Q: The target is a bacterial FdxN element excision controlling factor protein, or possibly one domain of it: MDCQVESYQAIAQEIINDYARYQPSLGEIELRAIADGDSYLLISFGWNGDRRVHSTIIHLRIVDGKFWIERDETEEGVTQDLLERNVPKSDIVLAFYHPEDRKLTEFANA
The binder is a nanobody with this starting sequence: QVQLQESGGGLVQAGGSLRLSCAASGTIFSVLERGWYRQAPGKEREFVAAITFNDILLYADSVKGRFTISRDNAKNTVYLQMNSLKPEDTAVYYCAVVLLNRRTGERQTYWGQGTQVTVSS

Here is the predicted structure of the unmutated complex.
């Protein structure tokens, strides 16, 4: 098993776990970290009064030794969480952009 | 280090309006929640309103329909629009920001100094 892949797996798990420990000030909404293989998700669900809350906030994958960010609804972007953990920009793919649009970013195309 | 600068408090007659602002400065990463609490004399601090990092707006029942929370990310500022004010809204209002430290994974809550809101009958 590639040591860098194991490190990235730990980083992905830490990021979604850190967010999942957040408890909104009103207590009817839950955040859950879910990992299956090299897919890492943060979901929110519950109730805000009588309104249903259910969404995927973060979806990270590890593909060929790189982070693929499939969904990111965080305020500043989960890329900052990765950069703070010393993941180079060349190992980050903004998968929520069409492949042609990724060329306009500082991050990897694939 | 995060610093919070509150403004907009004051004296207002019942039925009036005030707009509170809270500007955050310093290193601001991984904001989990921006919100407002209040504390009247002799009472415990109570939740008023918050906006989560995924844009869920939360309100205490006592203010729902009268208060509106909003934010301006370009100014790193959260607002509380307070309409139809009542004497029981009189309190010191505190801005609170919950952050996630991206280097350590620690969550920290930062509080403003508070701004007085007084509603006369």
């Amino acid at each position: 098993m590639d040591c860098q892949v194991e490190s990235y797996q730990a980083i992905a798990q830490e990021i979604i776990n850190d967010y999942a420990r957040y408890q909104p000030s009103l207590g009817e909404i839950e955040l859950r970290a879910i990992a299956d293989g090299d897919s890492y998700l943060l979901i929110s669900f519950g109730w805000n009064g009588d309104r249903r809350v259910h969404s995927t906030i973060i979806h990270l994958r590890i593909v060929d030794g790189k982070f693929w960010i499939e969904r990111d609804e965080t305020e500043e972007g989960v890329t900052q969480d990765l950069l703070e953990r010393n993941v180079p920009k060349s190992d980050i793919v903004l998968a929520f952009y069409h492949p042609e649009d990724r060329k306009l970013t500082e991050f990897a195309n694939a | 280090q995060v610093q919070l600068q509150e403004s907009g408090g004051g004296l207002v007659q019942a039925g009036g309006s005030l707009r509170l602002s809270c500007a955050a400065s310093g290193t601001i990463f991984s904001v989990l929640e921006r919100g407002w609490y209040r504390q009247a004399p002799g009472k415990e601090r109570e939740f008023v309103a918050a906006i989560t990092f995924n844009d869920i707006l939360l309100y205490a029942d006592s203010v729902k329909g009268r208060f509106t929370i909003s934010r301006d990310n370009a100014k790193n500022t959260v607002y509380l629009q307070m309409n139809s004010l009542k004497p029981e809204d009189t309190a010191v209002y505190y801005c609170a920001v919950v952050l996630l430290n991206r280097r350590t994974g620690e969550r920290q809550t930062y509080w403003g100094q508070g701004t007085q809101v007084t509603v006369s009958s």
Where does it sit?

A: Every structure here is a prediction, and every effect on binding is calculated, not measured. Numbering runs sequentially along each chain, with no antibody scheme. The nanobody covers the target's helical Y19 and the following loop, including Y22 and S25. It also reaches strand residues such as the target's I57, and an acidic stretch that includes E73, E75, E76, D81 and E84.

Q: The binder's L32, in CDR1, packs against the target's Y19 and Y22. What does L32F do?

A: The variant ranks far lower, and no reliable pose emerges. Phenylalanine keeps the hydrophobic character, but its broad, rigid ring may not fit against the two tyrosines.

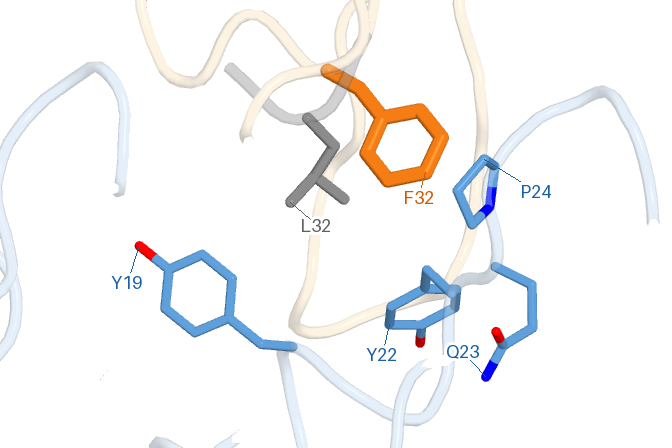
L32F near the target's Y19 and Y22, with the old side chain gray, the new one orange and target residues blue. In every panel, a dashed line is a polar contact in that particular model; some don't hold up in repeat predictions, and the text doesn't count them.

Q: Next door, the binder's E33 lies against the target's Y22 and hydrogen-bonds to both Y22 and S25, including the S25 backbone. How does E33D fare?

A: Predicted binding is much weaker, with no dependable placement of the nanobody. Aspartate has the same charge but is one carbon shorter, so it probably cannot reach all those partners.

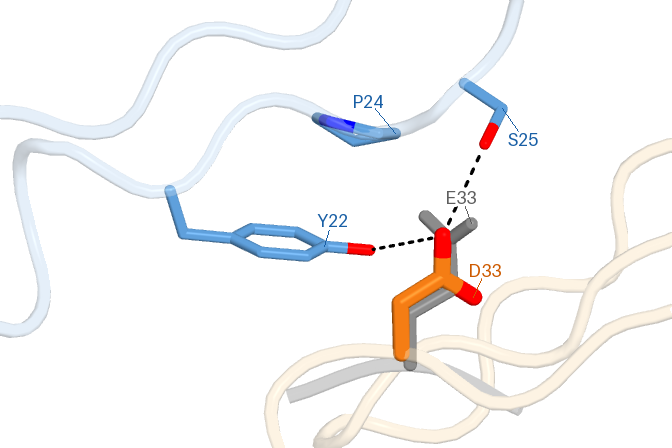
E33D beside the target's Y22, P24 and S25.

Q: The binder's V98, in CDR3, has no consistent contact with the target. What happens with V98K?

A: The modelled interface improves greatly, and this becomes the parent sequence. K98 hydrogen-bonds to the target's S25, and the binder's S30 now packs on the target's Y19. Lysine likely spans a gap that valine cannot, bringing a donor to the loop.

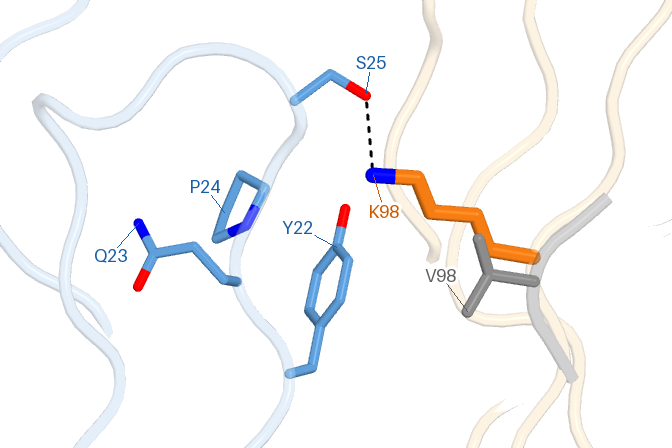
V98K with the target's loop from Y22 to S25.

Q: What about F53Y with R102I? The binder's F53, in CDR2, nestles among the target's Y19, Y22, L31, I57 and T74. Its R102, in CDR3, lies along the target's Q80, D81 and E84, with a backbone hydrogen bond to R85.

A: Together they rank far lower and leave the pose uncertain. A hydroxyl may be costly in that largely hydrophobic pocket, and isoleucine loses a positive charge beside acidic residues. Either could be responsible.

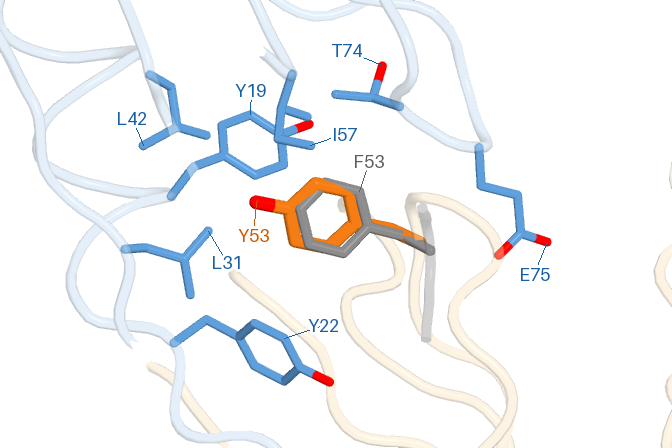
F53Y among the target's Y19, Y22, L31, I57 and T74.

Q: In CDR2, the binder's N54 hydrogen-bonds to the target's S44 and touches its I57, while the binder's L57 makes a backbone hydrogen bond to the target's N48. How do N54R and L57T do together?

A: The modelled interface deteriorates sharply, and no convincing complex forms. Arginine might crowd the strands, or the branched threonine might shift the binder's backbone, but the pair cannot be separated here.

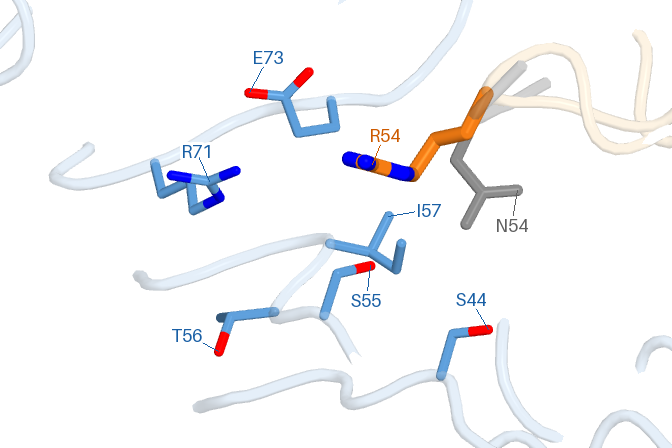
N54R near the target's S44, I57 and E73.

Q: The binder's S30, in CDR1, packs on and hydrogen-bonds to the target's Y19, and L32 still rests on the two tyrosines. What comes of S30E with L32I?

A: Predicted binding is far weaker, and the nanobody cannot be placed with confidence. Glutamate could be repelled by the target's nearby E76 and D81, while isoleucine branches closer to the backbone than leucine and may pack differently. Neither is tested alone.

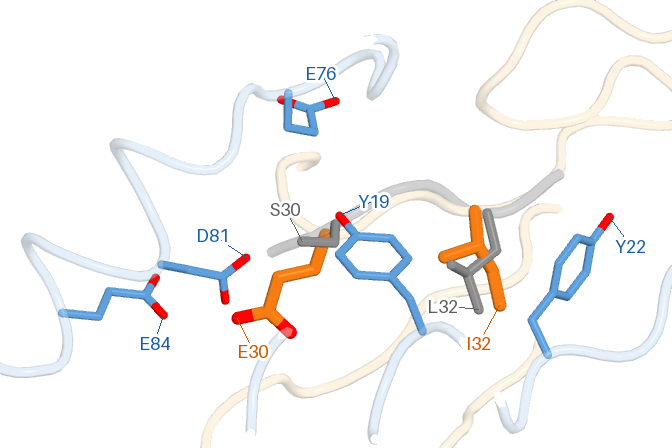
S30E and L32I with the target's Y19, Y22, E76 and D81.

Q: And V31I with N54K? The binder's V31, in CDR1, touches the target's E75 and E76 and has a backbone hydrogen bond to E76. N54 sits at the target's S44 and I57, as before.

A: This variant ranks higher, so both mutations join the parent sequence. I31 retains the backbone bond but not the packing. K54 lies against the target's E73, and their backbones hydrogen-bond. The binder's T52 and K98 gain contacts with the target's Y22, while its S30 and F53 lose packing on Y19, and its D55 comes close to the similarly charged E73. Lysine plausibly suits this acidic edge, though the credit belongs to the pair.

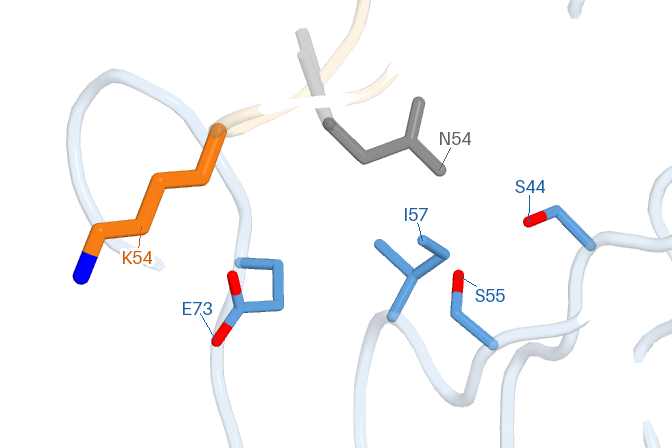
N54K with the target's S44, I57 and E73.

Q: With the binder's L32 still against the target's Y19 and Y22, what does L32Y give?

A: A much lower rank and no trustworthy pose. As with phenylalanine, the ring is probably the wrong shape for a space that leucine fits.

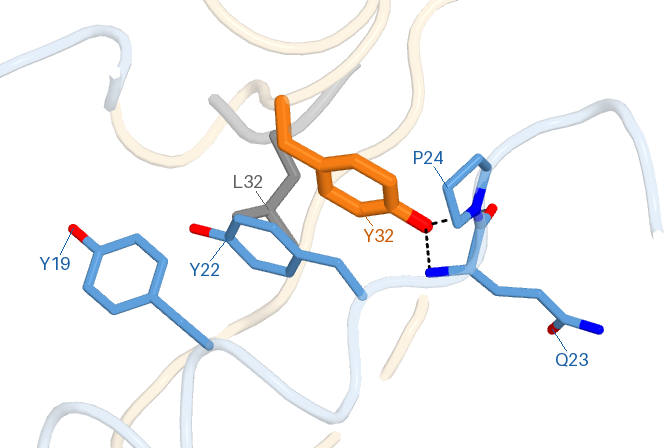
L32Y beside the target's Y19 and Y22.

Q: The binder's G105, in CDR3, only grazes the target's D18. How does G105K turn out?

A: Predicted binding is much weaker. K105 does form salt bridges with the target's E14 and D18, but it also approaches the positive R85. The binder's R102 gains salt bridges too, while its I31 loses the bond to the target's E76, K98 leaves Y22 and R103 loses its salt bridge with E84. The contacts alone don't explain so large a drop; the loop may need glycine's flexibility.

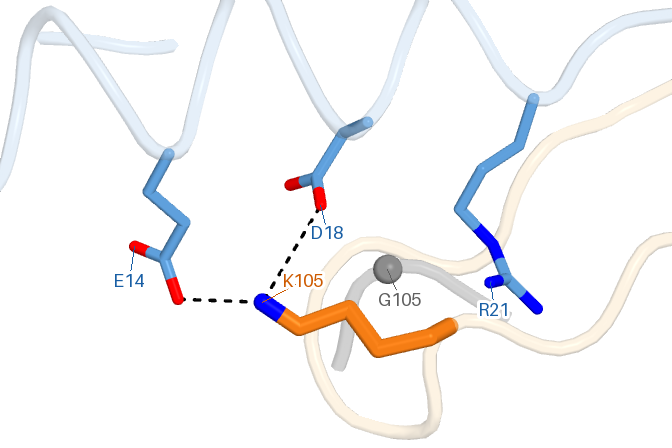
G105K near the target's E14, D18 and R21.

Q: The binder's K98 now packs on the target's Y22 and hydrogen-bonds to S25 and the Q23 backbone. What is the effect of K98R?

A: The variant ranks far below the parent, with its binding mode unresolved. Positive charge is evidently not enough. Lysine's compact tip probably fits this loop in a way that arginine's wide, flat group cannot.

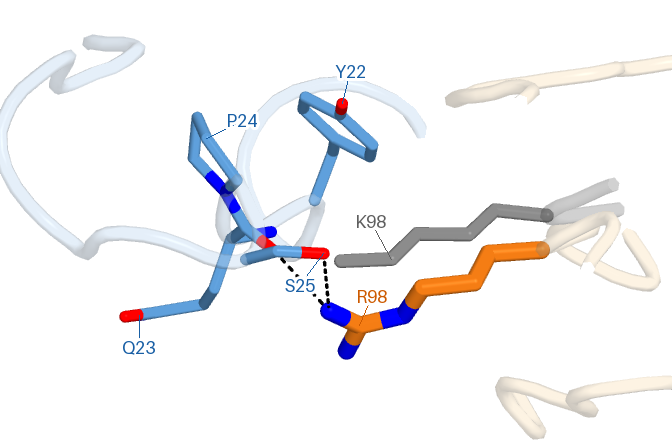
K98R with the target's Y22, Q23 and S25.

Q: What about R102N? The binder's arginine runs along the target's Q80, D81 and E84, with its backbone bond to R85.

A: The modelled interface deteriorates severely, to the point that no credible pose remains. Asparagine and the earlier isoleucine are both shorter and uncharged, suggesting that this acidic helix favors length and positive charge.

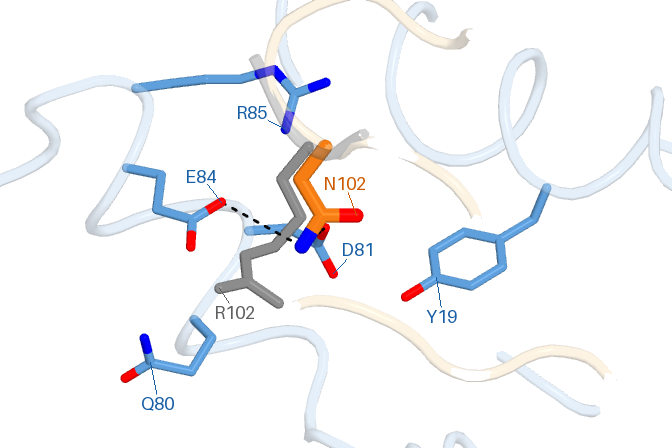
R102N facing the target's Q80, D81, E84 and R85.

Q: The binder's R107, in CDR3, rests on the target's R21 and hydrogen-bonds to its backbone. What does R107M do?

A: Predicted binding is stronger, and the mutation is carried forward. M107 packs on both R21 and Y22 of the target. The binder's G105 makes a backbone bond to R21 and its S30 regains packing on Y19, though its R102 no longer packs on E84. Methionine likely supplies a long nonpolar surface without setting two positive charges side by side.

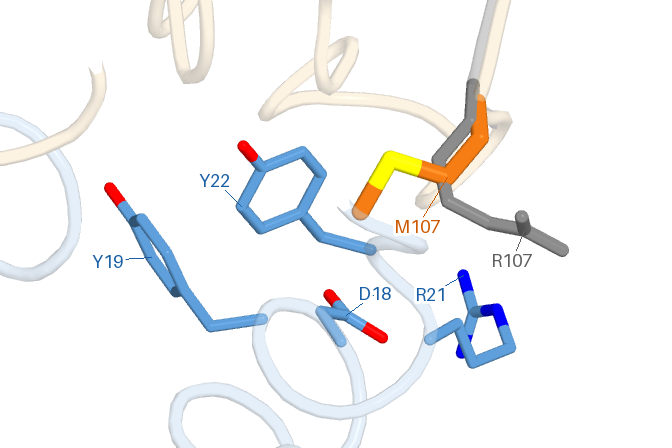
R107M beside the target's R21 and Y22.

Q: The binder's T52, in CDR2, touches and hydrogen-bonds to the target's Y22, whereas its N101, in CDR3, has no lasting contact. How do T52V and N101D fare?

A: They rank lower. V52 keeps the packing but cannot make the hydrogen bond, and D101 finds no steady partner. Neighboring contacts shift, with the binder's L57 bonding to the target's R51 instead of N48. The missing hydroxyl is a plausible cause, but so is extra negative charge near an acidic target.

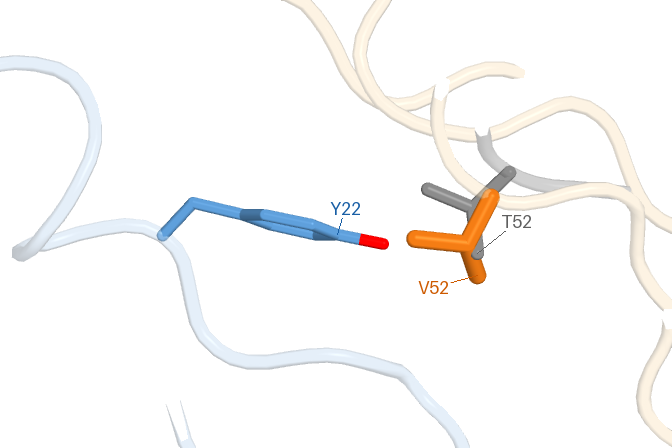
T52V against the target's Y22.

Q: The binder's R103, in CDR3, packs on the target's E84 and forms a salt bridge with it. What happens with R103L?

A: Predicted binding is essentially unchanged, and the parent keeps R103. Leucine hardly reaches the target's E84, but the binder's R102 picks up a salt bridge to it, which may compensate.

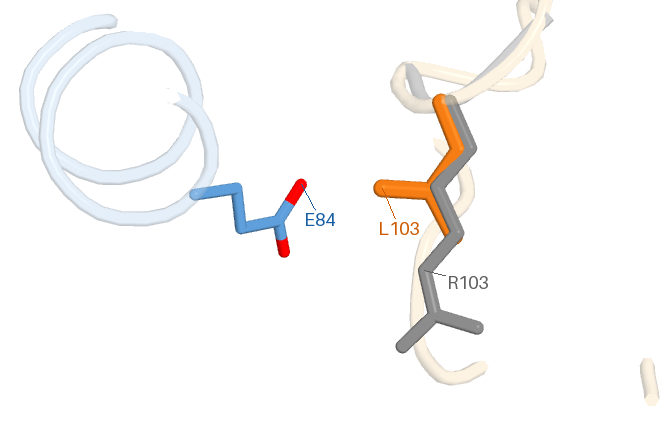
R103L near the target's E84.

Q: Neither the binder's D55, in CDR2, nor its N101 holds a steady contact. What about D55I with N101D?

A: The modelled interface deteriorates. I55 packs on the target's I57 and E73, and D101 again has no stable contact. Other contacts are traded: the binder's F53 gains the target's Y19 but loses E73, its F47 leaves L26, and its L57 loses the bond to N48. N101D appears in two lower-ranking variants, which makes it suspect without isolating it.

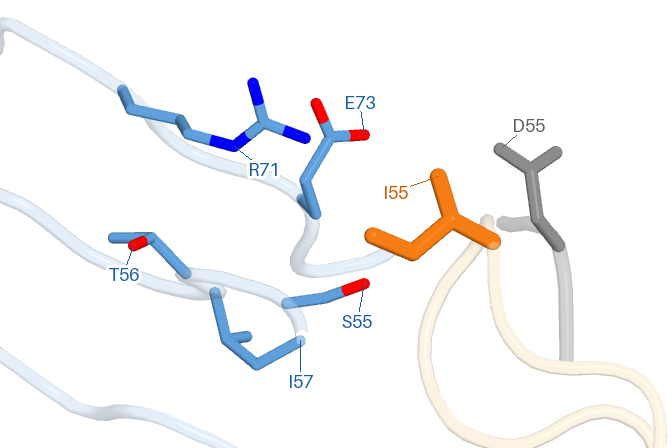
D55I near the target's I57 and E73.

Q: What do L32G and L57I do, given the binder's L32 on the target's two tyrosines and its L57 backbone bond to the target's N48?

A: The variant ranks far lower and has no well-defined pose. Glycine removes the side chain that meets the tyrosines, fitting the idea that leucine's shape matters there, although L57I may contribute.

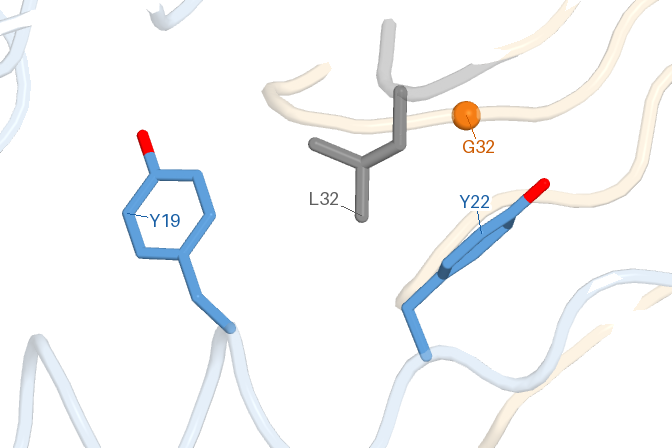
L32G beside the target's Y19 and Y22.

Q: Which design comes out best overall?

A: The one carrying V31I, N54K, V98K and R107M. It ranks far above the start, and its interface is predicted with confidence.
Its sequence is: QVQLQESGGGLVQAGGSLRLSCAASGTIFSILERGWYRQAPGKEREFVAAITFKDILLYADSVKGRFTISRDNAKNTVYLQMNSLKPEDTAVYYCAVKLLNRRTGEMQTYWGQGTQVTVSS

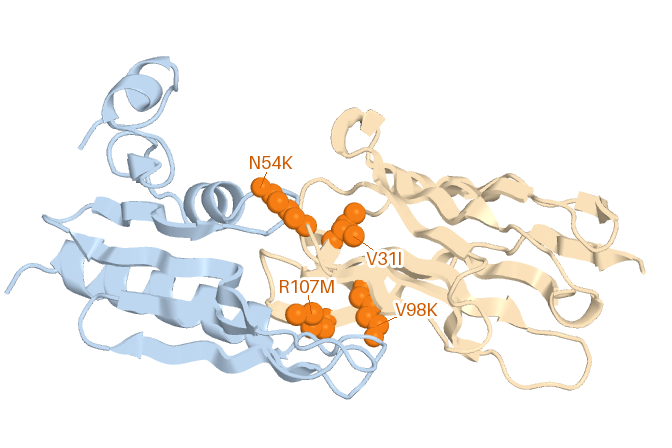
The whole final complex, with the target pale blue, the binder pale orange and side chains that differ from the start as orange spheres.

Q: So what does this target want from a binder?

A: The predictions favor a close fit around the target's Y19, Y22 and S25. On the binder, that means leucine at 32, glutamate's reach at 33, lysine at 98 and nonpolar methionine at 107. Phenylalanine at 53 and threonine at 52 also meet the target's Y22, though the evidence for them comes from paired mutations, as it does for I31 and K54.

Along the acidic stretch, the models favor a long, positive side chain at binder position 102, while 103 tolerates leucine. The binder's R34 and R71 form salt bridges with the target's E75, but neither is varied.

The predictions argue against aromatic rings at binder position 32, aspartate at 33, arginine at 98, lysine in place of glycine at 105 and, less certainly, aspartate at 101. Near the target's tyrosines, shape and reach appear to count for more than chemical similarity.